Antibody variants against a Hahella ribonuclease P protein

The starting design is an antibody Fv whose heavy and light chains sit mainly on surface loops of its target, the protein component of ribonuclease P from Hahella.

Target: MSTYEFPRSLRLLKPGDFRNVFEQAEYKAGHPALLLLARSNQCNCPRLGLVIAKRNVKLSTGRNRVKRIIRDRFRLQQHQLPPIDIVVIARRPLADIDNAELHQCMVKLLAKLSRQYESNPPDRSSSSTA

Starting design: VH: QVQLQESGPGLVKPSETLSLTCTVSGFTRSRARRHWVRQAPGKGLEWLGVILYSGDTNYNTPFTSRLTISVDTSKNQFSLKLSSVTAADTAVYYCARQKLSSLKHWGQGTLVTVSS VL: EIVLTQSPDFQSVTPKEKVTITCRASQSVGNYLHWYQQKPDQSPKLLIKHASRLESGIPSRFSGSGSGTDFTLTINSLEAEDAATYYCQQSFGKDITFGQGTKLEIK

Folding the sequences together gives this model.
Amino acid sequence: MSTYEFPRSLRLLKPGDFRNVFEQAEYKAGHPALLLLARSNQCNCPRLGLVIAKRNVKLSTGRNRVKRIIRDRFRLQQHQLPPIDIVVIARRPLADIDNAELHQCMVKLLAKLSRQYESNPPDRSSSSTA
Amino acid sequence: QVQLQESGPGLVKPSETLSLTCTVSGFTRSRARRHWVRQAPGKGLEWLGVILYSGDTNYNTPFTSRLTISVDTSKNQFSLKLSSVTAADTAVYYCARQKLSSLKHWGQGTLVTVSS
Amino acid sequence: EIVLTQSPDFQSVTPKEKVTITCRASQSVGNYLHWYQQKPDQSPKLLIKHASRLESGIPSRFSGSGSGTDFTLTINSLEAEDAATYYCQQSFGKDITFGQGTKLEIK
């Protein structure tokens, strides 16, 4: 297994992993260009999944660019993240955001997820009041 | 300011169940994961298991048949039960609270001796 | 199971010297390796998180390095209060594991 910051064990690979986050998201951080959904996981590490649809980022070179930057930001920031599964969902404006702006956007959105995890957990005894 | 304190009997007879409670004080209702770790006299640290805020657990493999970790959210407590104990289970038992990926807050520990 | 092997098991050291403790993982743990200090009759205390990040309130003479399988804890200019047992711990695998410990004593 690679010792570099983004091995396969830090990736959401199974459809069930994505579905679990979509259907039972506990944390959310939004921007006009992208949405982050997250949920506490059964692992000890944060994990990342990407949903960068062609309808939102038309060119394959554009999809590769945004995926690379998002993964790079995750790798650099992972030690400041709690053990959550994070799904990054592209929105239409993502194709037009430049590299520096995308990096800064990801820094802020990931930090927002960490703050939500630390400051306002759902009430376990009252699942209907969240 | 988060403080953890273990409590429970210090002496348990062989074959019985070891039962401990960790009381968390300070203002915290975070989703911090809660762990049990033990240390036999003169030995190293041994992780026993973790309970998530949801109630889901993950136990260290050798203990999966004997270990139960549970929570009482109304009392801000979580508990350890280890069944069918032997002299090998004599140890100082620590509760700990996780922050990010590391165990930041630890209780003072409580010695449990297994002896007839 | 990810096994962590520390070296040395024991070291007797002179104040103000540099001390190096190693931790080797049986498989890669990336940067998910943490260091703890335990003084006699005390609870473990977090020193270094994620291989190299110093925990708040820990003296700057402590530092950590490494990634993957090979990690080092360094104490630059040892002080008397640093006499303790040091443990590495990985949080990459399903089961958290600790190294066997390294005991430092003052000559």
């Amino acid at each position: 297994m690679s010792t570099y910051e983004f091995p396969r064990s830090l990736r959401l690979l199974k459809p069930g992993d994505f579905r679990n986050v979509f259907e039972q998201a506990e944390y959310k951080a939004g921007h006009p260009a992208l949405l982050l959904l997250a949920r506490s996981n059964q692992c000890n590490c944060p994990r990342l999944g990407l949903v960068i649809a062609k309808r939102n980022v038309k060119l394959s070179t554009g999809r590769n660019r945004v995926k690379r930057i998002i993964r790079d930001r995750f790798r650099l920031q992972q030690h400041q993240l709690p053990p959550i599964d994070i799904v990054v969902i592209a929105r239409r404006p993502l194709a037009d955001i430049d590299n520096a702006e995308l990096h800064q956007c990801m820094v802020k959105l990931l930090a927002k997820l960490s703050r939500q995890y630390e400051s306002n957990p759902p009430d376990r005894s009252s699942s209907s009041t969240a | 300011q988060v403080q953890l304190q273990e409590s429970g009997p210090g002496l348990v007879k062989p074959s019985e169940t070891l039962s401990l409670t960790c009381t968390v004080s300070g203002f915290t209702r975070s989703r911090a994961r809660r762990h049990w770790v033990r240390q036999a006299p003169g030995k190293g640290l041994e992780w026993l298991g973790v309970i998530l805020y949801s109630g889901d657990t993950n136990y260290n493999t050798p203990f999966t048949s004997r270990l139960t970790i549970s929570v009482d959210t109304s009392k801000n407590q979580f508990s350890l039960k280890l069944s069918s104990v032997t002299a090998a289970d004599t140890a100082v038992y620590y509760c700990a609270r996780q922050k990010l990926s590391s165990l930041k807050h630890w209780g003072q520990g409580t010695l449990v001796t297994v002896s007839s | 199971e990810i096994v962590l092997t520390q070296s040395p098991d024991f070291q007797s050291v002179t104040p103000k010297e540099k001390v190096t403790i190693t931790c080797r993982a049986s498989q890669s743990v990336g940067n998910y390796l943490h260091w703890y200090q335990q003084k006699p009759d005390q609870s473990p205390k977090l020193l270094i998180k994620h291989a190299s990040r110093l925990e708040s309130g820990i003296p700057s003479r402590f530092s950590g390095s490494g990634s993957g399988t090979d990690f080092t804890l360094t104490i630059n200019s040892l002080e008397a209060e640093d006499a303790a047992t040091y443990y590495c711990q990985q949080s990459f695998g399903k089961d958290i594991t600790f190294g066997q410990g390294t005991k430092l004593e003052i000559k």

All structures and binding outcomes here are computed, and none has been checked by experiment. Numbering is sequential along each chain, with no antibody scheme. Binder residues are marked heavy or light, and all others belong to the target.

Heavy Arg33 hydrogen-bonds to the stretch from Ser40 to Cys43, heavy Arg31 forms a salt bridge with Glu26, and heavy Leu100 rests on Gln80, Leu81 and Pro82. Light Tyr32 covers Cys45, Pro46 and Gln78, while the CDR-L3 backbone hydrogen-bonds to Asn44. Each variant is compared with its parent, the best design so far.

Q: Heavy Leu100 lies against Gln80 to Pro82, heavy Ser54 has no steady partner, and light Asn31 grazes Glu5. What do heavy L100H, heavy S54D and light N31S do?

A: Predicted binding is far weaker, and no reliable pose emerges. Polar histidine may suit the leucine's packing site poorly, but the three effects cannot be separated.

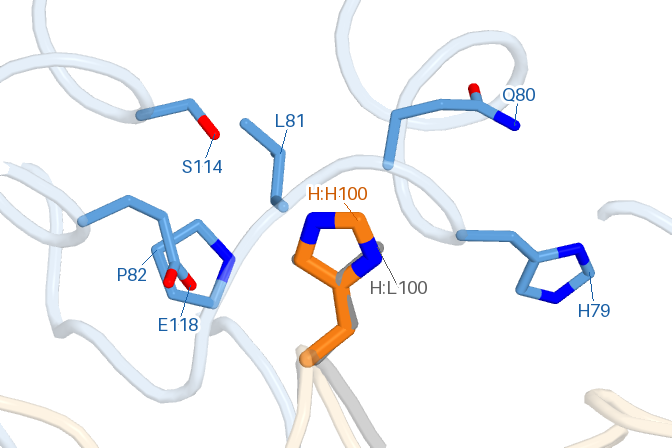
Heavy L100H beside Gln80 to Pro82, with the old side chain gray, the new one orange and target residues blue. Each close-up shows one of several predicted models, with close polar atoms joined by dashes; the description keeps to bonds found in a majority of the models.

Q: Heavy Arg33, in CDR-H1, hydrogen-bonds to Ser40 and the backbones of Asn41, Cys43 and Pro83. Heavy Gly55 lacks steady contacts, and light Ile96 brushes Asn44. What follows from heavy R33L, heavy G55Q and light I96Q?

A: This variant is predicted to bind far worse and has no dependable pose. Leucine's side chain cannot donate hydrogen bonds, a plausible cause, though the other mutations may contribute.

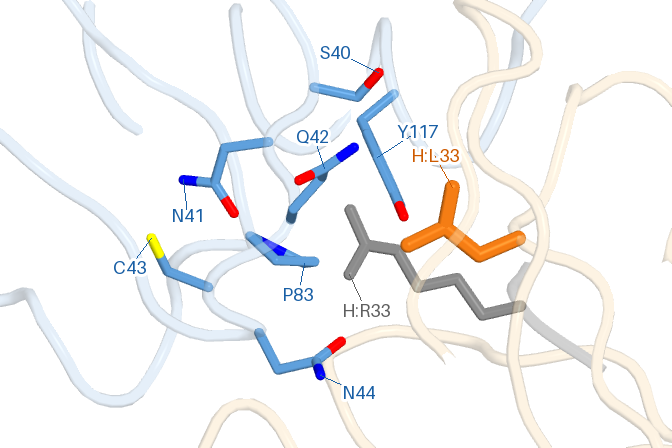
Heavy R33L near Ser40 to Asn44 and Pro83.

Q: What if heavy R33N alone puts a small polar residue in that hydrogen-bonding position?

A: It is a much poorer predicted binder, again without a reliable pose. Asparagine is probably too short to reach the same partners, and it lacks arginine's charge.

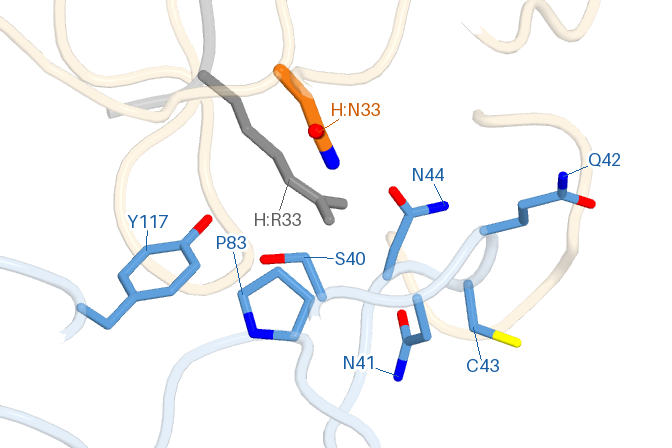
Heavy R33N near Ser40, Asn41, Cys43 and Pro83.

Q: Heavy Asp56 hydrogen-bonds to Gln42, heavy Lys99 grazes Glu118, and light Tyr32 both packs and hydrogen-bonds at Gln78. How do heavy D56N, heavy K99R and light Y32W fare?

A: Predicted binding is about the same, so the parent stays. Heavy Arg99 forms a salt bridge with Glu118 and light Trp32 extends its packing to His79, but the bonds to Gln42 and Gln78 go. These and other gains and losses may cancel.

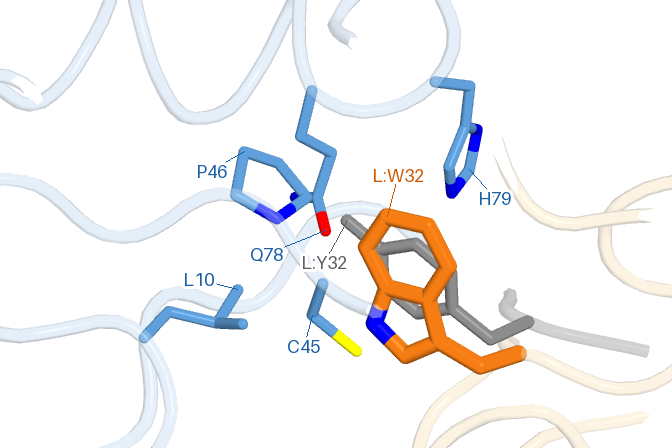
Light Y32W beside Cys45, Pro46, Gln78 and His79.

Q: In CDR-H2, heavy Tyr53 skims Pro121 and Asp123 beside the unengaged heavy Ser54. In CDR-L3, light Ser91 hardly reaches Asn44 and Cys45. What comes of heavy Y53I, heavy S54N and light S91M?

A: The variant is predicted to bind better and becomes the parent. In a shifted pose, heavy Ile53 lies against Tyr117, light Met91 against Asn44, and heavy Asn54 just reaches Arg39. Heavy Lys99 gains a salt bridge to Glu118, while heavy Arg31 leaves Tyr27. Replacing glancing contacts with closer packing probably helps, though no single mutation can be credited.

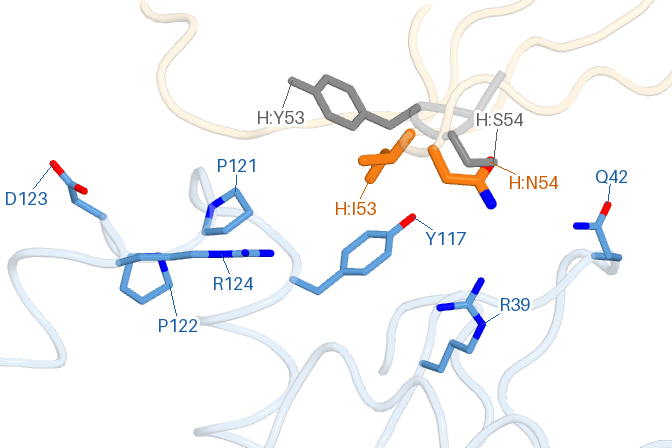
Heavy Y53I and S54N near Arg39, Tyr117 and Pro121.

Q: Heavy Arg33 keeps its hydrogen bonds in this parent and also leans on Pro83. What does heavy R33F do?

A: Predicted binding is far weaker, with no trustworthy pose. An aromatic ring could pack against proline, but it offers none of the donors this loop appears to need.

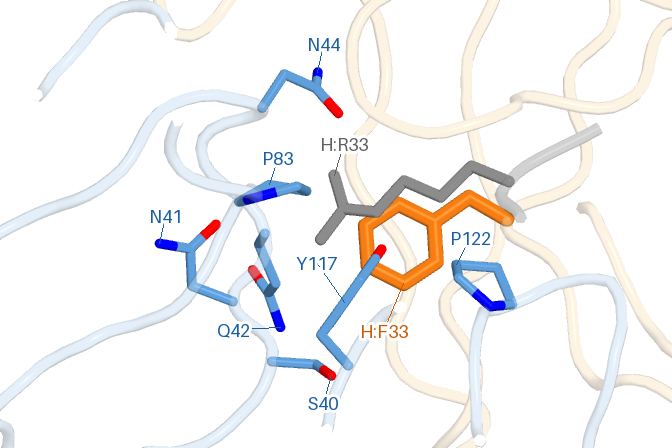
Heavy R33F near Ser40, Asn41 and Pro83.

Q: How does heavy R33Q fare against those same partners, Ser40, Asn41, Cys43 and Pro83?

A: It is predicted to bind much more weakly. The pose shifts, heavy Gln33 bonds to Tyr117 instead, and heavy Lys99 loses its salt bridge. A neutral amide apparently cannot match arginine's reach and multiple donors.

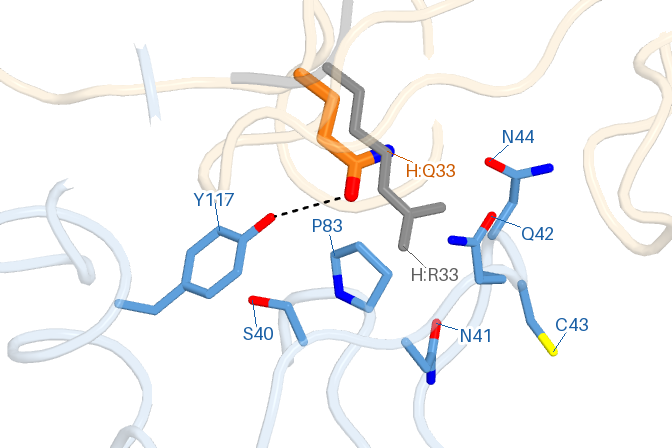
Heavy R33Q near Ser40, Pro83 and Tyr117.

Q: Heavy Lys99 pairs with Glu118, while light Tyr32 in CDR-L1 covers Cys45, Pro46, Gln78 and His79. What happens with heavy K99H and light Y32N?

A: The result is a far poorer predicted binder. The pose moves, heavy His99 has no steady contact, and light Asn32 only brushes Asn44 and Cys45. Losing the broad ring, the salt bridge or both could explain it.

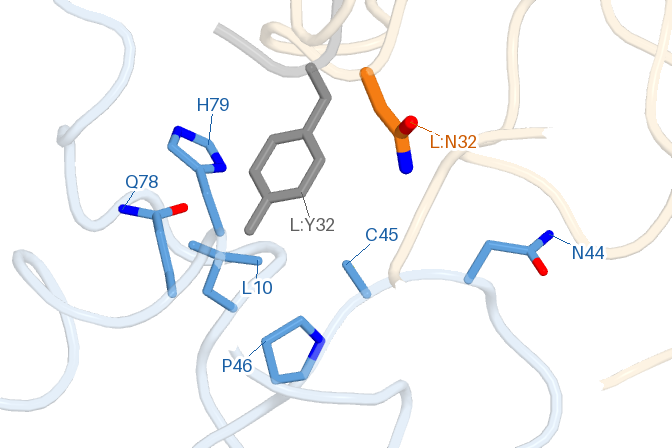
Light Y32N near Asn44, Cys45, Pro46 and Gln78.

Q: Light Gly30 grazes Glu5, and light Phe92 now rests on Ser9 and Cys45. What is the effect of light G30K with light F92D?

A: This pair is predicted to bind far worse. Light Lys30 packs against Pro7 and Leu10 and hydrogen-bonds to Ser9, but light Asp92 scarcely meets Cys45. Trading a hydrophobic ring for a carboxylate, which prefers water, may outweigh those gains.

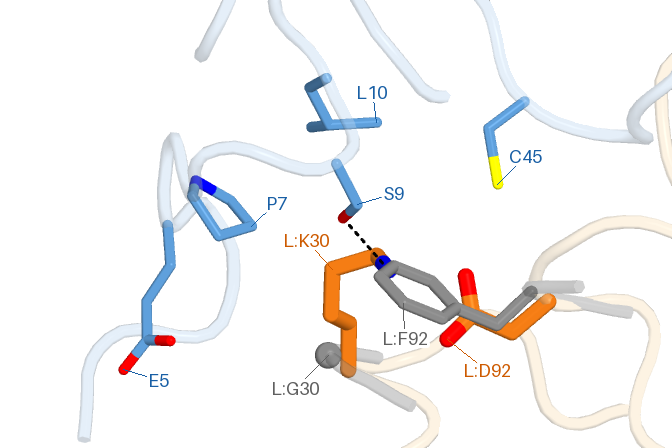
Light F92D and G30K near Pro7, Ser9, Leu10 and Cys45.

Q: Heavy Leu52 in CDR-H2 lies against Gln42, and light Gly30 still grazes Glu5. What about heavy L52Q with light G30S?

A: Predicted binding is stronger, and this becomes the parent. Heavy Gln52 hydrogen-bonds to Ser40 and the Asn41 backbone, and heavy Arg33 adds a bond to Asn41, while light Ser30 only skims Glu5. An amide seems to suit this polar loop, although the mutations are not tested apart. The gain comes despite losing the heavy Ile53 packing and the heavy Lys99 salt bridge.

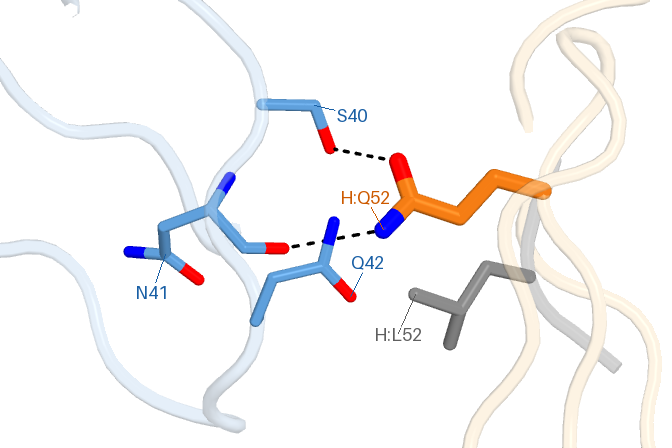
Heavy L52Q beside Ser40, Asn41 and Gln42.

Q: Heavy Arg33 and heavy Gln52 now share Ser40 and Asn41, and heavy Leu100 remains on Gln80 to Pro82. What do heavy R33H, Q52L and L100H do together?

A: The variant is predicted to bind much more weakly and cannot be placed reliably. The mutations probably disturb the polar network and the neighbouring packing at once.

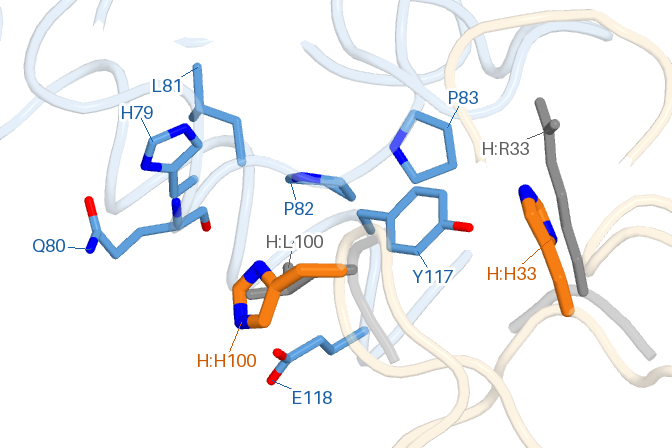
Heavy R33H and L100H near Gln80 to Pro83 and Tyr117.

Q: Light Arg53 in CDR-L2 hydrogen-bonds to Tyr4. What if light R53I accompanies heavy R33Q and Q52L, which replace the partners of Ser40 and Asn41?

A: Predicted binding is far weaker. Heavy Gln33 makes only glancing contacts, heavy Leu52 returns to Gln42, and light Ile53 settles on His79. The new packing seems a poor exchange for the lost hydrogen bonds.

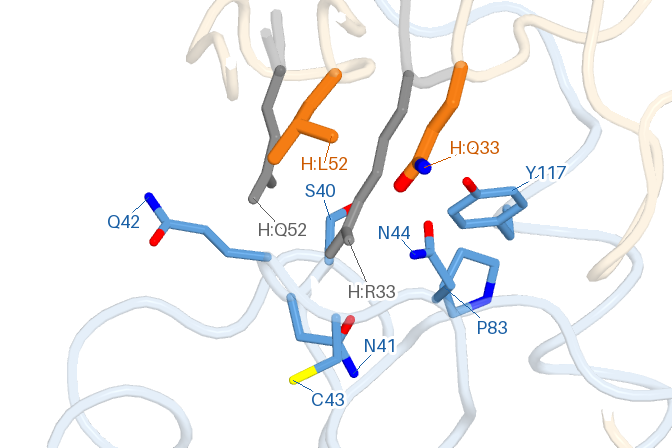
Heavy R33Q and Q52L near Ser40 to Asn44.

Q: Heavy Leu100 in CDR-H3 rests on Gln80 to Pro82, and the light Gly93 backbone bonds to Asn44. How do heavy L100F and light G93A fare?

A: Predicted binding is essentially unchanged, and the parent is kept. Both new residues retain those contacts, probably because phenylalanine is also hydrophobic and alanine offers the same backbone groups.

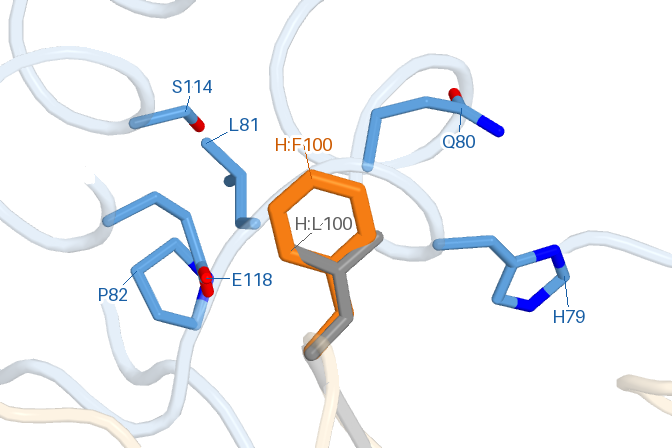
Heavy L100F beside Gln80, Leu81 and Pro82.

Q: Heavy Arg33 holds the Ser40 loop, heavy Asn54 brushes Glu26 and Arg39, and light Met91 lies on Asn44. What results from heavy R33H, heavy N54S and light M91S?

A: This is a far poorer predicted binder with no dependable pose. Histidine's shorter reach is a likely cause, given the other replacements of heavy Arg33, though the two reversions may add to it.

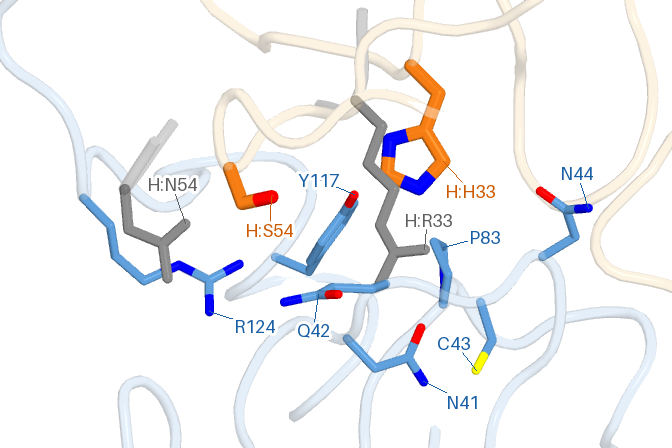
Heavy R33H and N54S near Asn41 to Asn44 and Pro83.

Q: Light Asn31 in CDR-L1 sits against Thr3. What does light N31G do?

A: It is predicted to bind more tightly and is carried forward. Light Gly31 only grazes Thr3 and His79, while light Ser67 in the framework now packs against Thr3. Removing the side chain may let the target's N-terminus settle closer.

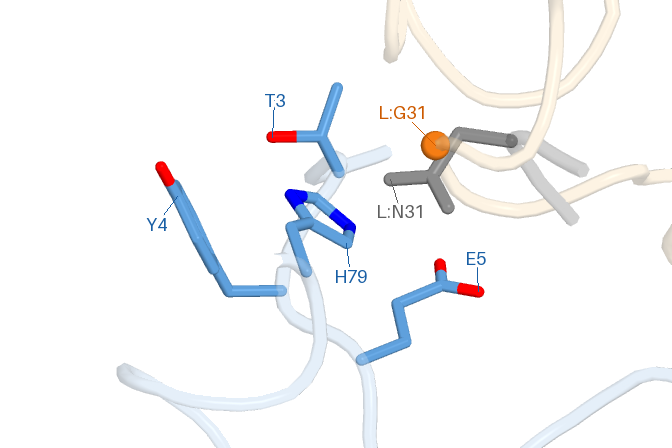
Light N31G near Thr3, Tyr4, Glu5 and His79.

This last variant is the best of the series and is predicted to bind far better than the start, with a confidently modelled interface. It carries heavy L52Q, Y53I and S54N, and light G30S, N31G and S91M.

Final design: VH: QVQLQESGPGLVKPSETLSLTCTVSGFTRSRARRHWVRQAPGKGLEWLGVIQINGDTNYNTPFTSRLTISVDTSKNQFSLKLSSVTAADTAVYYCARQKLSSLKHWGQGTLVTVSS VL: EIVLTQSPDFQSVTPKEKVTITCRASQSVSGYLHWYQQKPDQSPKLLIKHASRLESGIPSRFSGSGSGTDFTLTINSLEAEDAATYYCQQMFGKDITFGQGTKLEIK

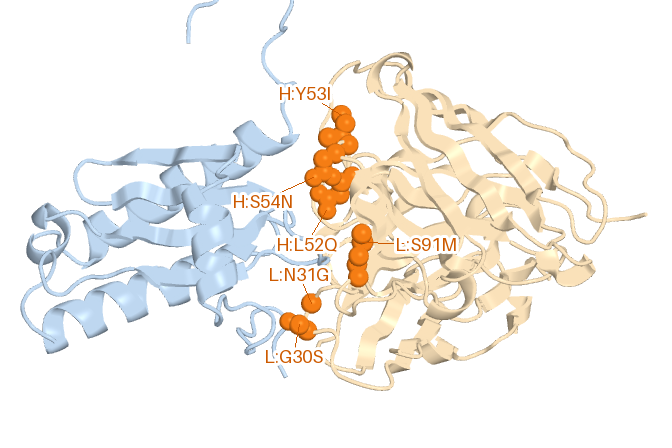
The final complex, with the target pale blue, the binder pale orange and side chains that differ from the start as orange spheres.

Above all, the predictions favor long hydrogen-bonding side chains facing Ser40 to Cys43: arginine at heavy 33, apparently supported by glutamine at heavy 52. Every variant replacing that arginine, whether with a polar, aliphatic or aromatic residue, is predicted to bind far worse.

Around this anchor they favor packing: leucine or phenylalanine at heavy 100 on Gln80 to Pro82, an aromatic ring at light 32 across Cys45, Pro46, Gln78 and His79, and light Met91 and light Phe92 on Asn44 and Cys45. Glycine is preferred to asparagine at light 31, near the target's N-terminus. Histidine at heavy 100, asparagine at light 32 and aspartate at light 92 look best avoided, though each appears only alongside other mutations.